Biochemist: The target is an SCP2 domain-containing protein from Thermocrinis: MLKATSEDIKIELRALAHKLEEGHREKLTKISPPILVAIELPHSFEKVLFLVGEGKIKEVHQEDISDSKIYLGYREFKRLLEKPQRILQYIASGRVRIKGDLRRVLSSLEVLSE

The starting nanobody, numbered sequentially rather than by an antibody scheme, is: QVQLQESGGGLVQAGGSLRLSCVASGRISSRYLMVWFRQAPGKERKFVAAIYETSTDYAESVKGRFTISRDNAKNTVHLQMNSLKPEDTAVYYCHSISNNPEDEYWGKGTQVTVSS

Here is the predicted structure of the unmutated complex.
Amino acid sequence: MLKATSEDIKIELRALAHKLEEGHREKLTKISPPILVAIELPHSFEKVLFLVGEGKIKEVHQEDISDSKIYLGYREFKRLLEKPQRILQYIASGRVRIKGDLRRVLSSLEVLSE
Amino acid sequence: QVQLQESGGGLVQAGGSLRLSCVASGRISSRYLMVWFRQAPGKERKFVAAIYETSTDYAESVKGRFTISRDNAKNTVHLQMNSLKPEDTAVYYCHSISNNPEDEYWGKGTQVTVSS
Repeated sequence: MLKATSEDIKIELRALAHKLEEGHREKLTKISPPILVAIELPHSFEKVLFLVGEGKIKEVHQEDISDSKIYLGYREFKRLLEKPQRILQYIASGRVRIKGDLRRVLSSLEVLSE
Repeated sequence: QVQLQESGGGLVQAGGSLRLSCVASGRISSRYLMVWFRQAPGKERKFVAAIYETSTDYAESVKGRFTISRDNAKNTVHLQMNSLKPEDTAVYYCHSISNNPEDEYWGKGTQVTVSS
């Protein structure tokens, strides 16, 4: 198995964002205001930032664009795509961190998991 | 401000049951993620179960044996523990999580001891 580079992971995340946006456009319109999803890369302090809501998943470059933010590692992100119910355990254990309104973030993620 | 008080711990033989309660002095609302953790002697504190509104999740080691529930009228969260094993011996802590780290509250813990 080849080790993924930061660039390989960024390419994958951008492709996933595009695919999720196309597959969930109507659900994404229900998320307003948008939430910030910050995905931390496994071997650096780099993050890839997505603004999620209002029909879009848009890569952004500044964290202060939204009052409601979710921070997670790339590994946790991939696991949550497969098993979204794990979000409660990950928040409880500190593996997923939320800044701003917990209820807004969790309700937004629930919309996407429907 | 929320203060949490656990109760219901004790000594029980393997295969037995216990029901833990966590009473909050402030209002437990749908805005709080309520969590049970446990810590065995000399080990790290570990996640047991969580509830947010009607959604629940469990550690694999307790799934099917433990049930978390909430009674908002009494500001209480419960952990029903069935089919207890010696490996469940620990201090059990109630924990609440809301919007910011300053709103994180911990109870003092209740001892559960399961004899073989």

How does it sit?

Structural biologist: Every structure and outcome here is computed, not measured. Binder Leu33, Val35, Phe37, Phe47, Tyr52 and Ile97 cover a helical target patch around Leu88, Ile91, Ala92 and Leu106. Binder Glu60 pairs with target Arg86, and binder Asn99 reaches a target loop. Each step is compared with the incumbent, the best design so far.

Biochemist: Binder Asn99, in CDR3, touches target Asp101 and hydrogen-bonds to the target's Leu102 backbone. Is binding better or worse after N99R?

Structural biologist: Worse, by prediction. Arginine rests against target Gly100 instead, and losing the backbone bond may be the cost.

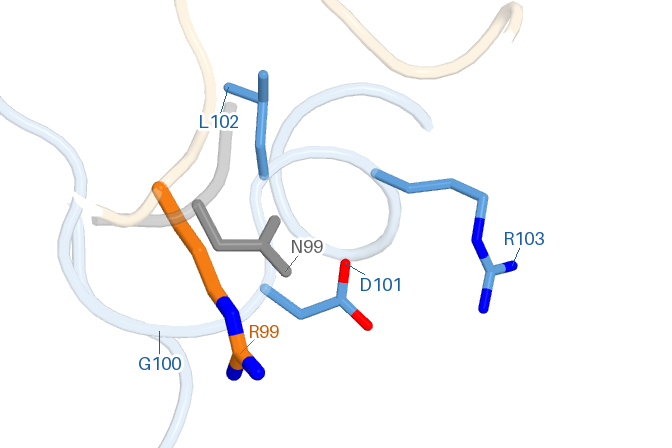
N99R near target Gly100, Asp101, Leu102 and Arg103, with the old side chain gray, the new orange and target residues blue. In every panel, a dashed line is a polar contact in that particular model; the text follows the consensus of the predictions, so the two can differ.

Biochemist: Leu33, in CDR1, contacts target Leu88 and Ile91. Is L33A worth it?

Structural biologist: Probably not; predicted binding falls sharply, and no reliable placement emerges. Alanine likely leaves a hole in the hydrophobic interface.

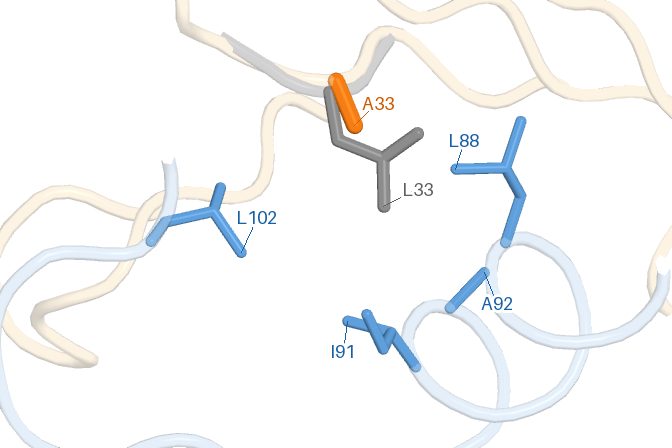
L33A overlaid on the earlier pose, with target Leu88, Ile91, Ala92 and Leu102.

Biochemist: Tyr52, in CDR2, lies against target Leu88 and Leu106. What does Y52T do?

Structural biologist: It weakens predicted binding. Threonine reaches both leucines, but binder Leu33 loses target Leu88 and binder Glu60 loses its salt bridge, despite new contacts from binder Asp57. The smaller side chain may let the interface shift.

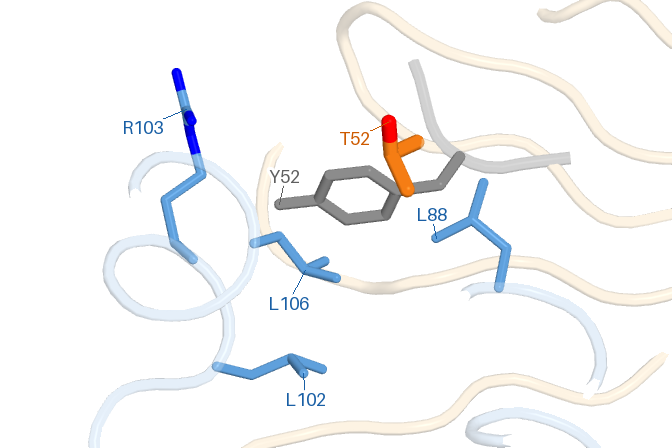
Y52T with target Leu88, Leu102, Arg103 and Leu106.

Biochemist: CDR3's Ser98 grazes target Leu102, next to Asn99 and its backbone bond. Better or worse with S98I and N99K together?

Structural biologist: Worse, the model suggests. Both new residues only skim the target, the hydrogen bond goes, and binder Ile97 loses target Ala92. Neither substitution can be blamed alone.

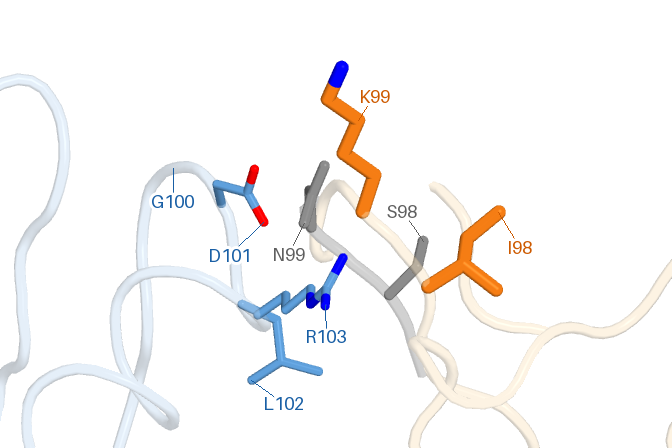
S98I and N99K with target Gly100, Asp101, Leu102 and Arg103.

Biochemist: Arg31, in CDR1, brushes target Leu102 and Arg103. Is R31D worthwhile?

Structural biologist: Probably, yes; a gain is predicted. Aspartate forms a salt bridge with target Arg103, plausibly turning repulsion into attraction, although binder Ile97 eases off target Ala92. This becomes the incumbent.

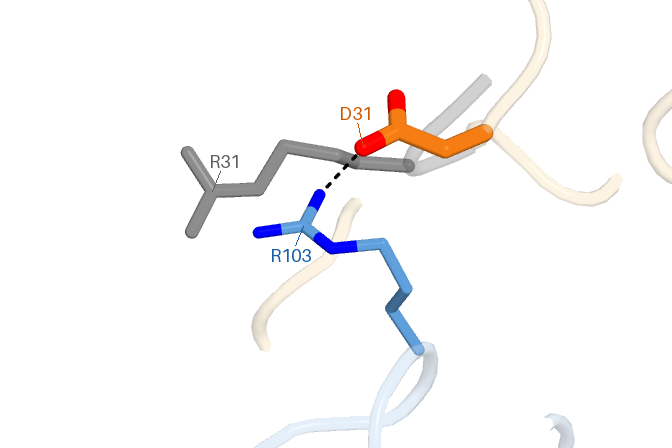
R31D with target Arg103.

Biochemist: What does Y52F do, where tyrosine covers target Leu88 and Leu106?

Structural biologist: Nothing notable; predicted binding holds steady. Phenylalanine keeps both leucines and adds target Arg103, while nearby polar contacts rearrange. The ring seems to matter more than the hydroxyl. The incumbent keeps tyrosine.

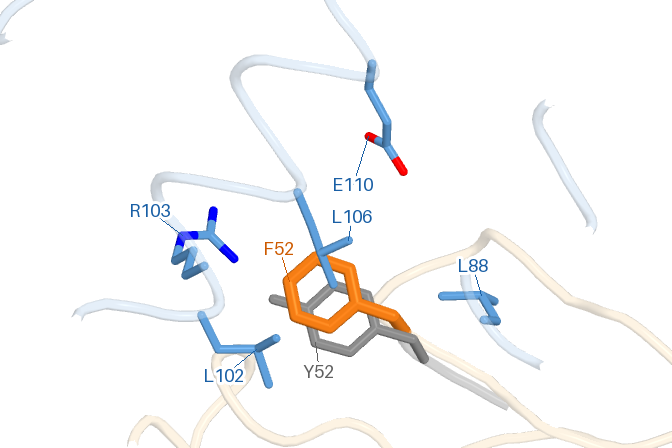
Y52F with target Leu88, Leu102, Arg103, Leu106 and Glu110.

Biochemist: Ser98 has only that glancing contact with target Leu102. Better or worse after S98G?

Structural biologist: Better, by prediction, so it joins R31D in the incumbent. Glycine's contact is just as faint, which explains nothing; perhaps CDR3 settles more easily.

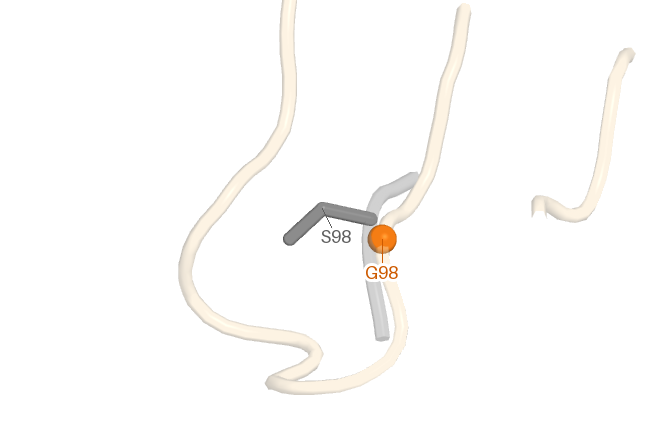
S98G, with no target residue close enough to draw.

Biochemist: Ser55, in CDR2, skims target Leu88. Is S55P worth making?

Structural biologist: Probably not; binding is predicted to fall. Proline also skims that leucine. Binder Glu53 gains a salt bridge to target Arg103, but binder Asp57 loses one to target Arg86. The loop may be reshaped.

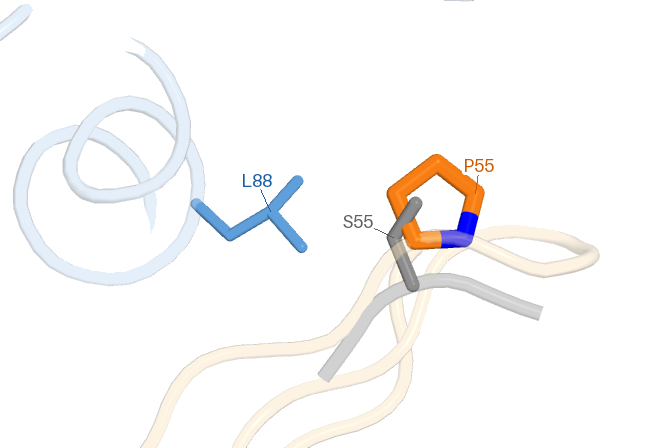
S55P with target Leu88.

Biochemist: That CDR2 Asp57 lies against target Arg86 and pairs with its charge. What does D57Y do?

Structural biologist: It greatly weakens predicted binding. The nanobody adopts a different pose, with tyrosine against target Ile11 and Ala15 and hydrogen-bonded to His18. Replacing the charge with bulk probably removes an anchor.

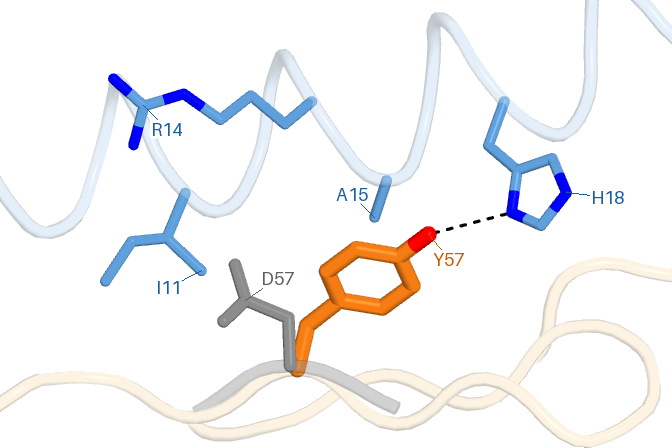
D57Y with target Ile11, Arg14, Ala15 and His18, the old binder overlaid on the new pose.

Biochemist: Binder Asn99 now hydrogen-bonds to target Asp101 and the backbone of target Leu102 and Arg103. Better or worse with N99R on this incumbent?

Structural biologist: Neither; predicted binding is similar, and asparagine stays. Arginine keeps the backbone-to-backbone bond with target Leu102 and pairs with Asp101, but approaches positive Arg103. Those charge effects may cancel, and the surviving bond could explain the difference from the earlier N99R.

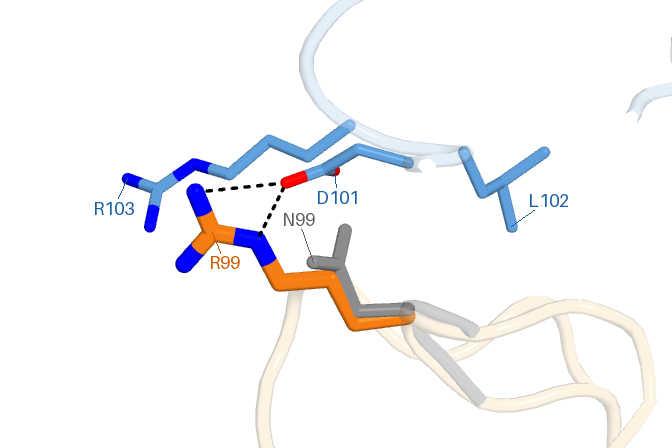
N99R with target Asp101, Leu102 and Arg103.

Biochemist: Thr56, in CDR2, grazes target Leu88. Is T56R worth it?

Structural biologist: Not for binding; no change is expected. Arginine merely brushes target Gln85 and Leu88, apparently finding no partner. Threonine stays.

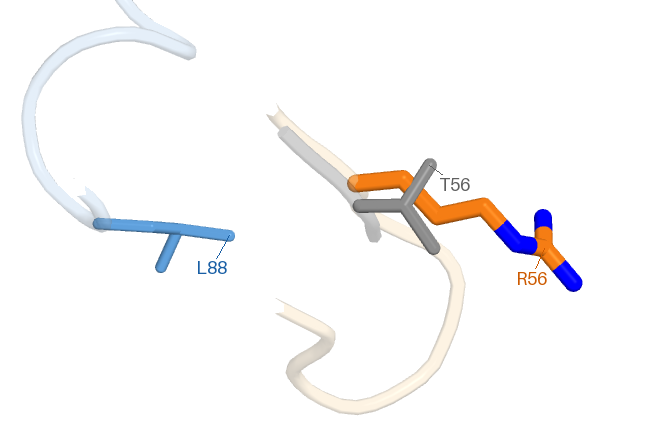
T56R with target Leu88.

Biochemist: Binder Ile97, in CDR3, lightly touches target Ile91, Ala92 and Leu102. What does I97V do?

Structural biologist: It sharply weakens predicted binding. Valine keeps only a faint touch on target Leu102. Such light contacts hardly explain so large a drop, though isoleucine's extra carbon may help seal the hydrophobic patch.

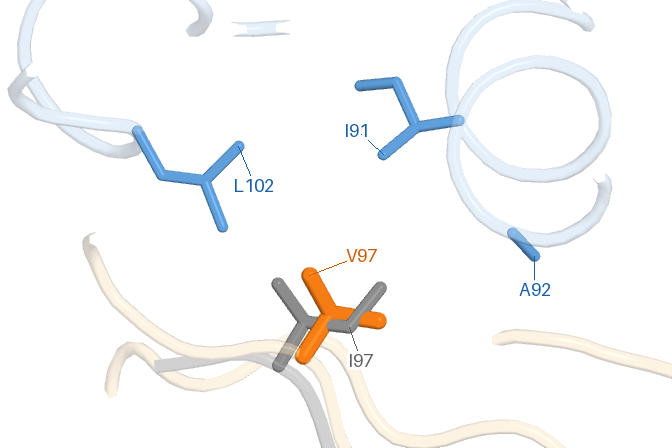
I97V with target Ile91, Ala92 and Leu102.

Biochemist: Back to Ser55, at the edge of target Leu88. Better or worse after S55G?

Structural biologist: Much worse in the prediction, with no dependable docking. Serine's slight contact cannot account for that. Since proline also hurts, serine may support CDR2's shape.

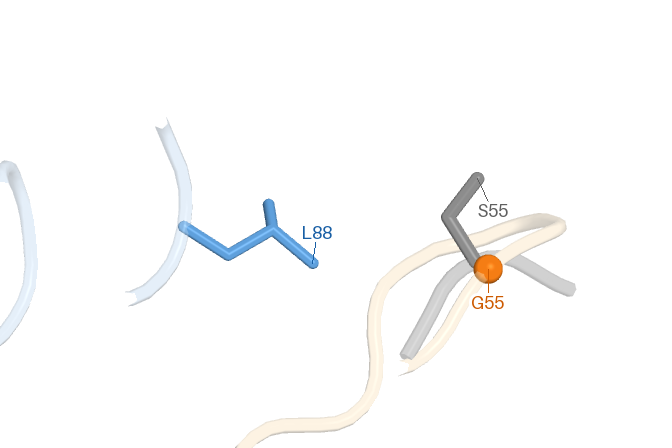
S55G overlaid on the earlier pose, with target Leu88.

Biochemist: Is Y52N with S55G worthwhile, changing the ring on target Leu88 and Leu106 and the serine beside Leu88?

Structural biologist: Probably not; predicted binding drops steeply and the placement is uncertain. S55G does that alone, so asparagine's own effect is unknown.

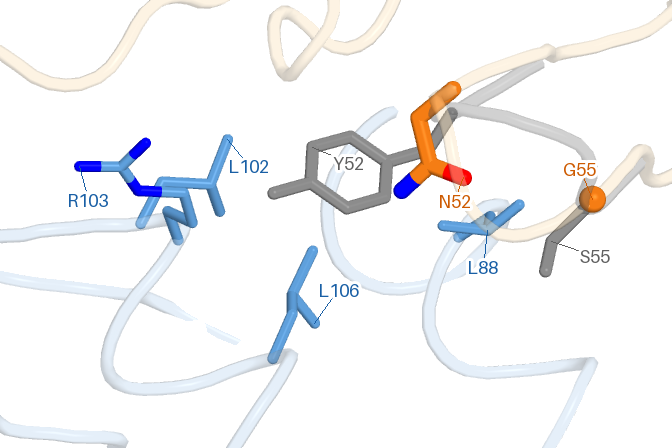
Y52N and S55G overlaid on the earlier pose, with target Leu88, Leu102, Arg103 and Leu106.

Biochemist: Binder Asp57 pairs with target Arg86, and CDR3's Asn100 grazes target Gly100. What do D57W and N100A do together?

Structural biologist: They greatly weaken predicted binding, leaving no convincing pose. Losing the salt bridge would fit the D57Y result, but N100A may contribute.

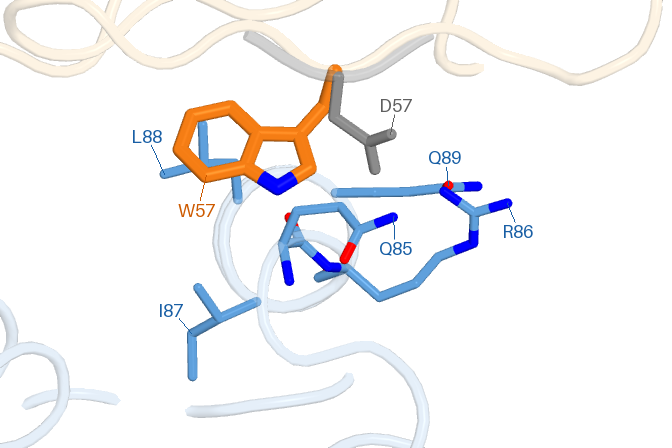
D57W overlaid on the earlier pose, with target Gln85, Arg86, Ile87, Leu88 and Gln89.

Biochemist: Neither CDR2's Glu53 nor CDR3's Glu104 consistently touches the target. Better or worse after E53S with E104K?

Structural biologist: Better, by prediction, and both enter the incumbent. Neither new residue makes a lasting contact, but binder Asn99 gains a hydrogen bond to the target's Leu102 backbone and contact with Arg103. The effect looks indirect, and neither substitution can take sole credit.

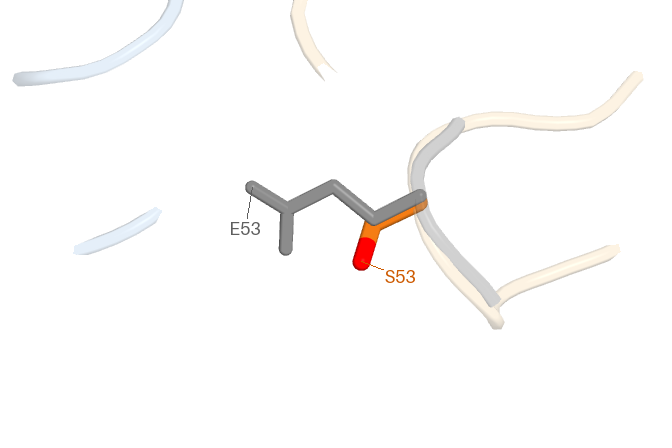
E53S, with no target residue close enough to draw.

Biochemist: Binder Pro101, in CDR3, rests on target Ile98. Is P101R worth it?

Structural biologist: Probably not; binding is predicted to fall. Arginine sits near target Lys99, and binder Asn99 loses its backbone-to-backbone bond with target Leu102. Charge repulsion and a looser loop are plausible causes.

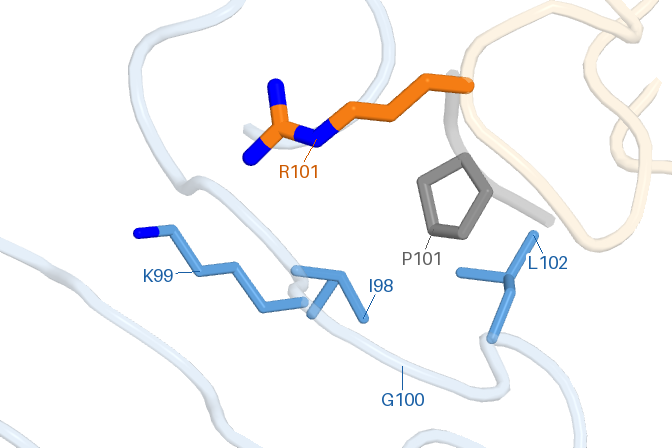
P101R with target Ile98, Lys99, Gly100 and Leu102.

Biochemist: Which design is best overall?

Structural biologist: The one carrying R31D, E53S, S98G and E104K, predicted to bind far better than the start, with a confidently modelled interface: QVQLQESGGGLVQAGGSLRLSCVASGRISSDYLMVWFRQAPGKERKFVAAIYSTSTDYAESVKGRFTISRDNAKNTVHLQMNSLKPEDTAVYYCHSIGNNPEDKYWGKGTQVTVSS

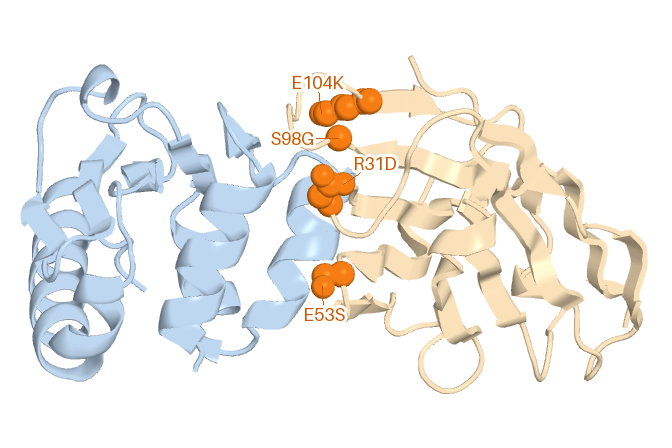
The final complex, target pale blue and binder pale orange, with side chains that differ from the start as orange spheres.

Biochemist: So what does this target want?

Structural biologist: The predictions favor a well-filled hydrophobic center: binder Leu33 and Ile97 against target Ile91, and an aromatic ring at binder position 52 over target Leu88 and Leu106. Binder Val35, Phe37 and Phe47 cover target Ala92, though no step varies them.

Around that center, they favor acidic partners for the target's arginines: binder Asp31 for Arg103, and binder Asp57 and Glu60 for Arg86. In CDR3 they favor Gly98, Pro101, and an Asn99 that bonds to the target backbone at Leu102. Binder Ser55 appears worth keeping, and Ser53 and Lys104 are supported only as a pair.

They disfavor shrinking the central hydrophobic side chains, replacing binder Asp57 with an aromatic residue, putting glycine or proline at binder position 55, and bringing positive charge near target Lys99 or Arg103 without a compensating partner.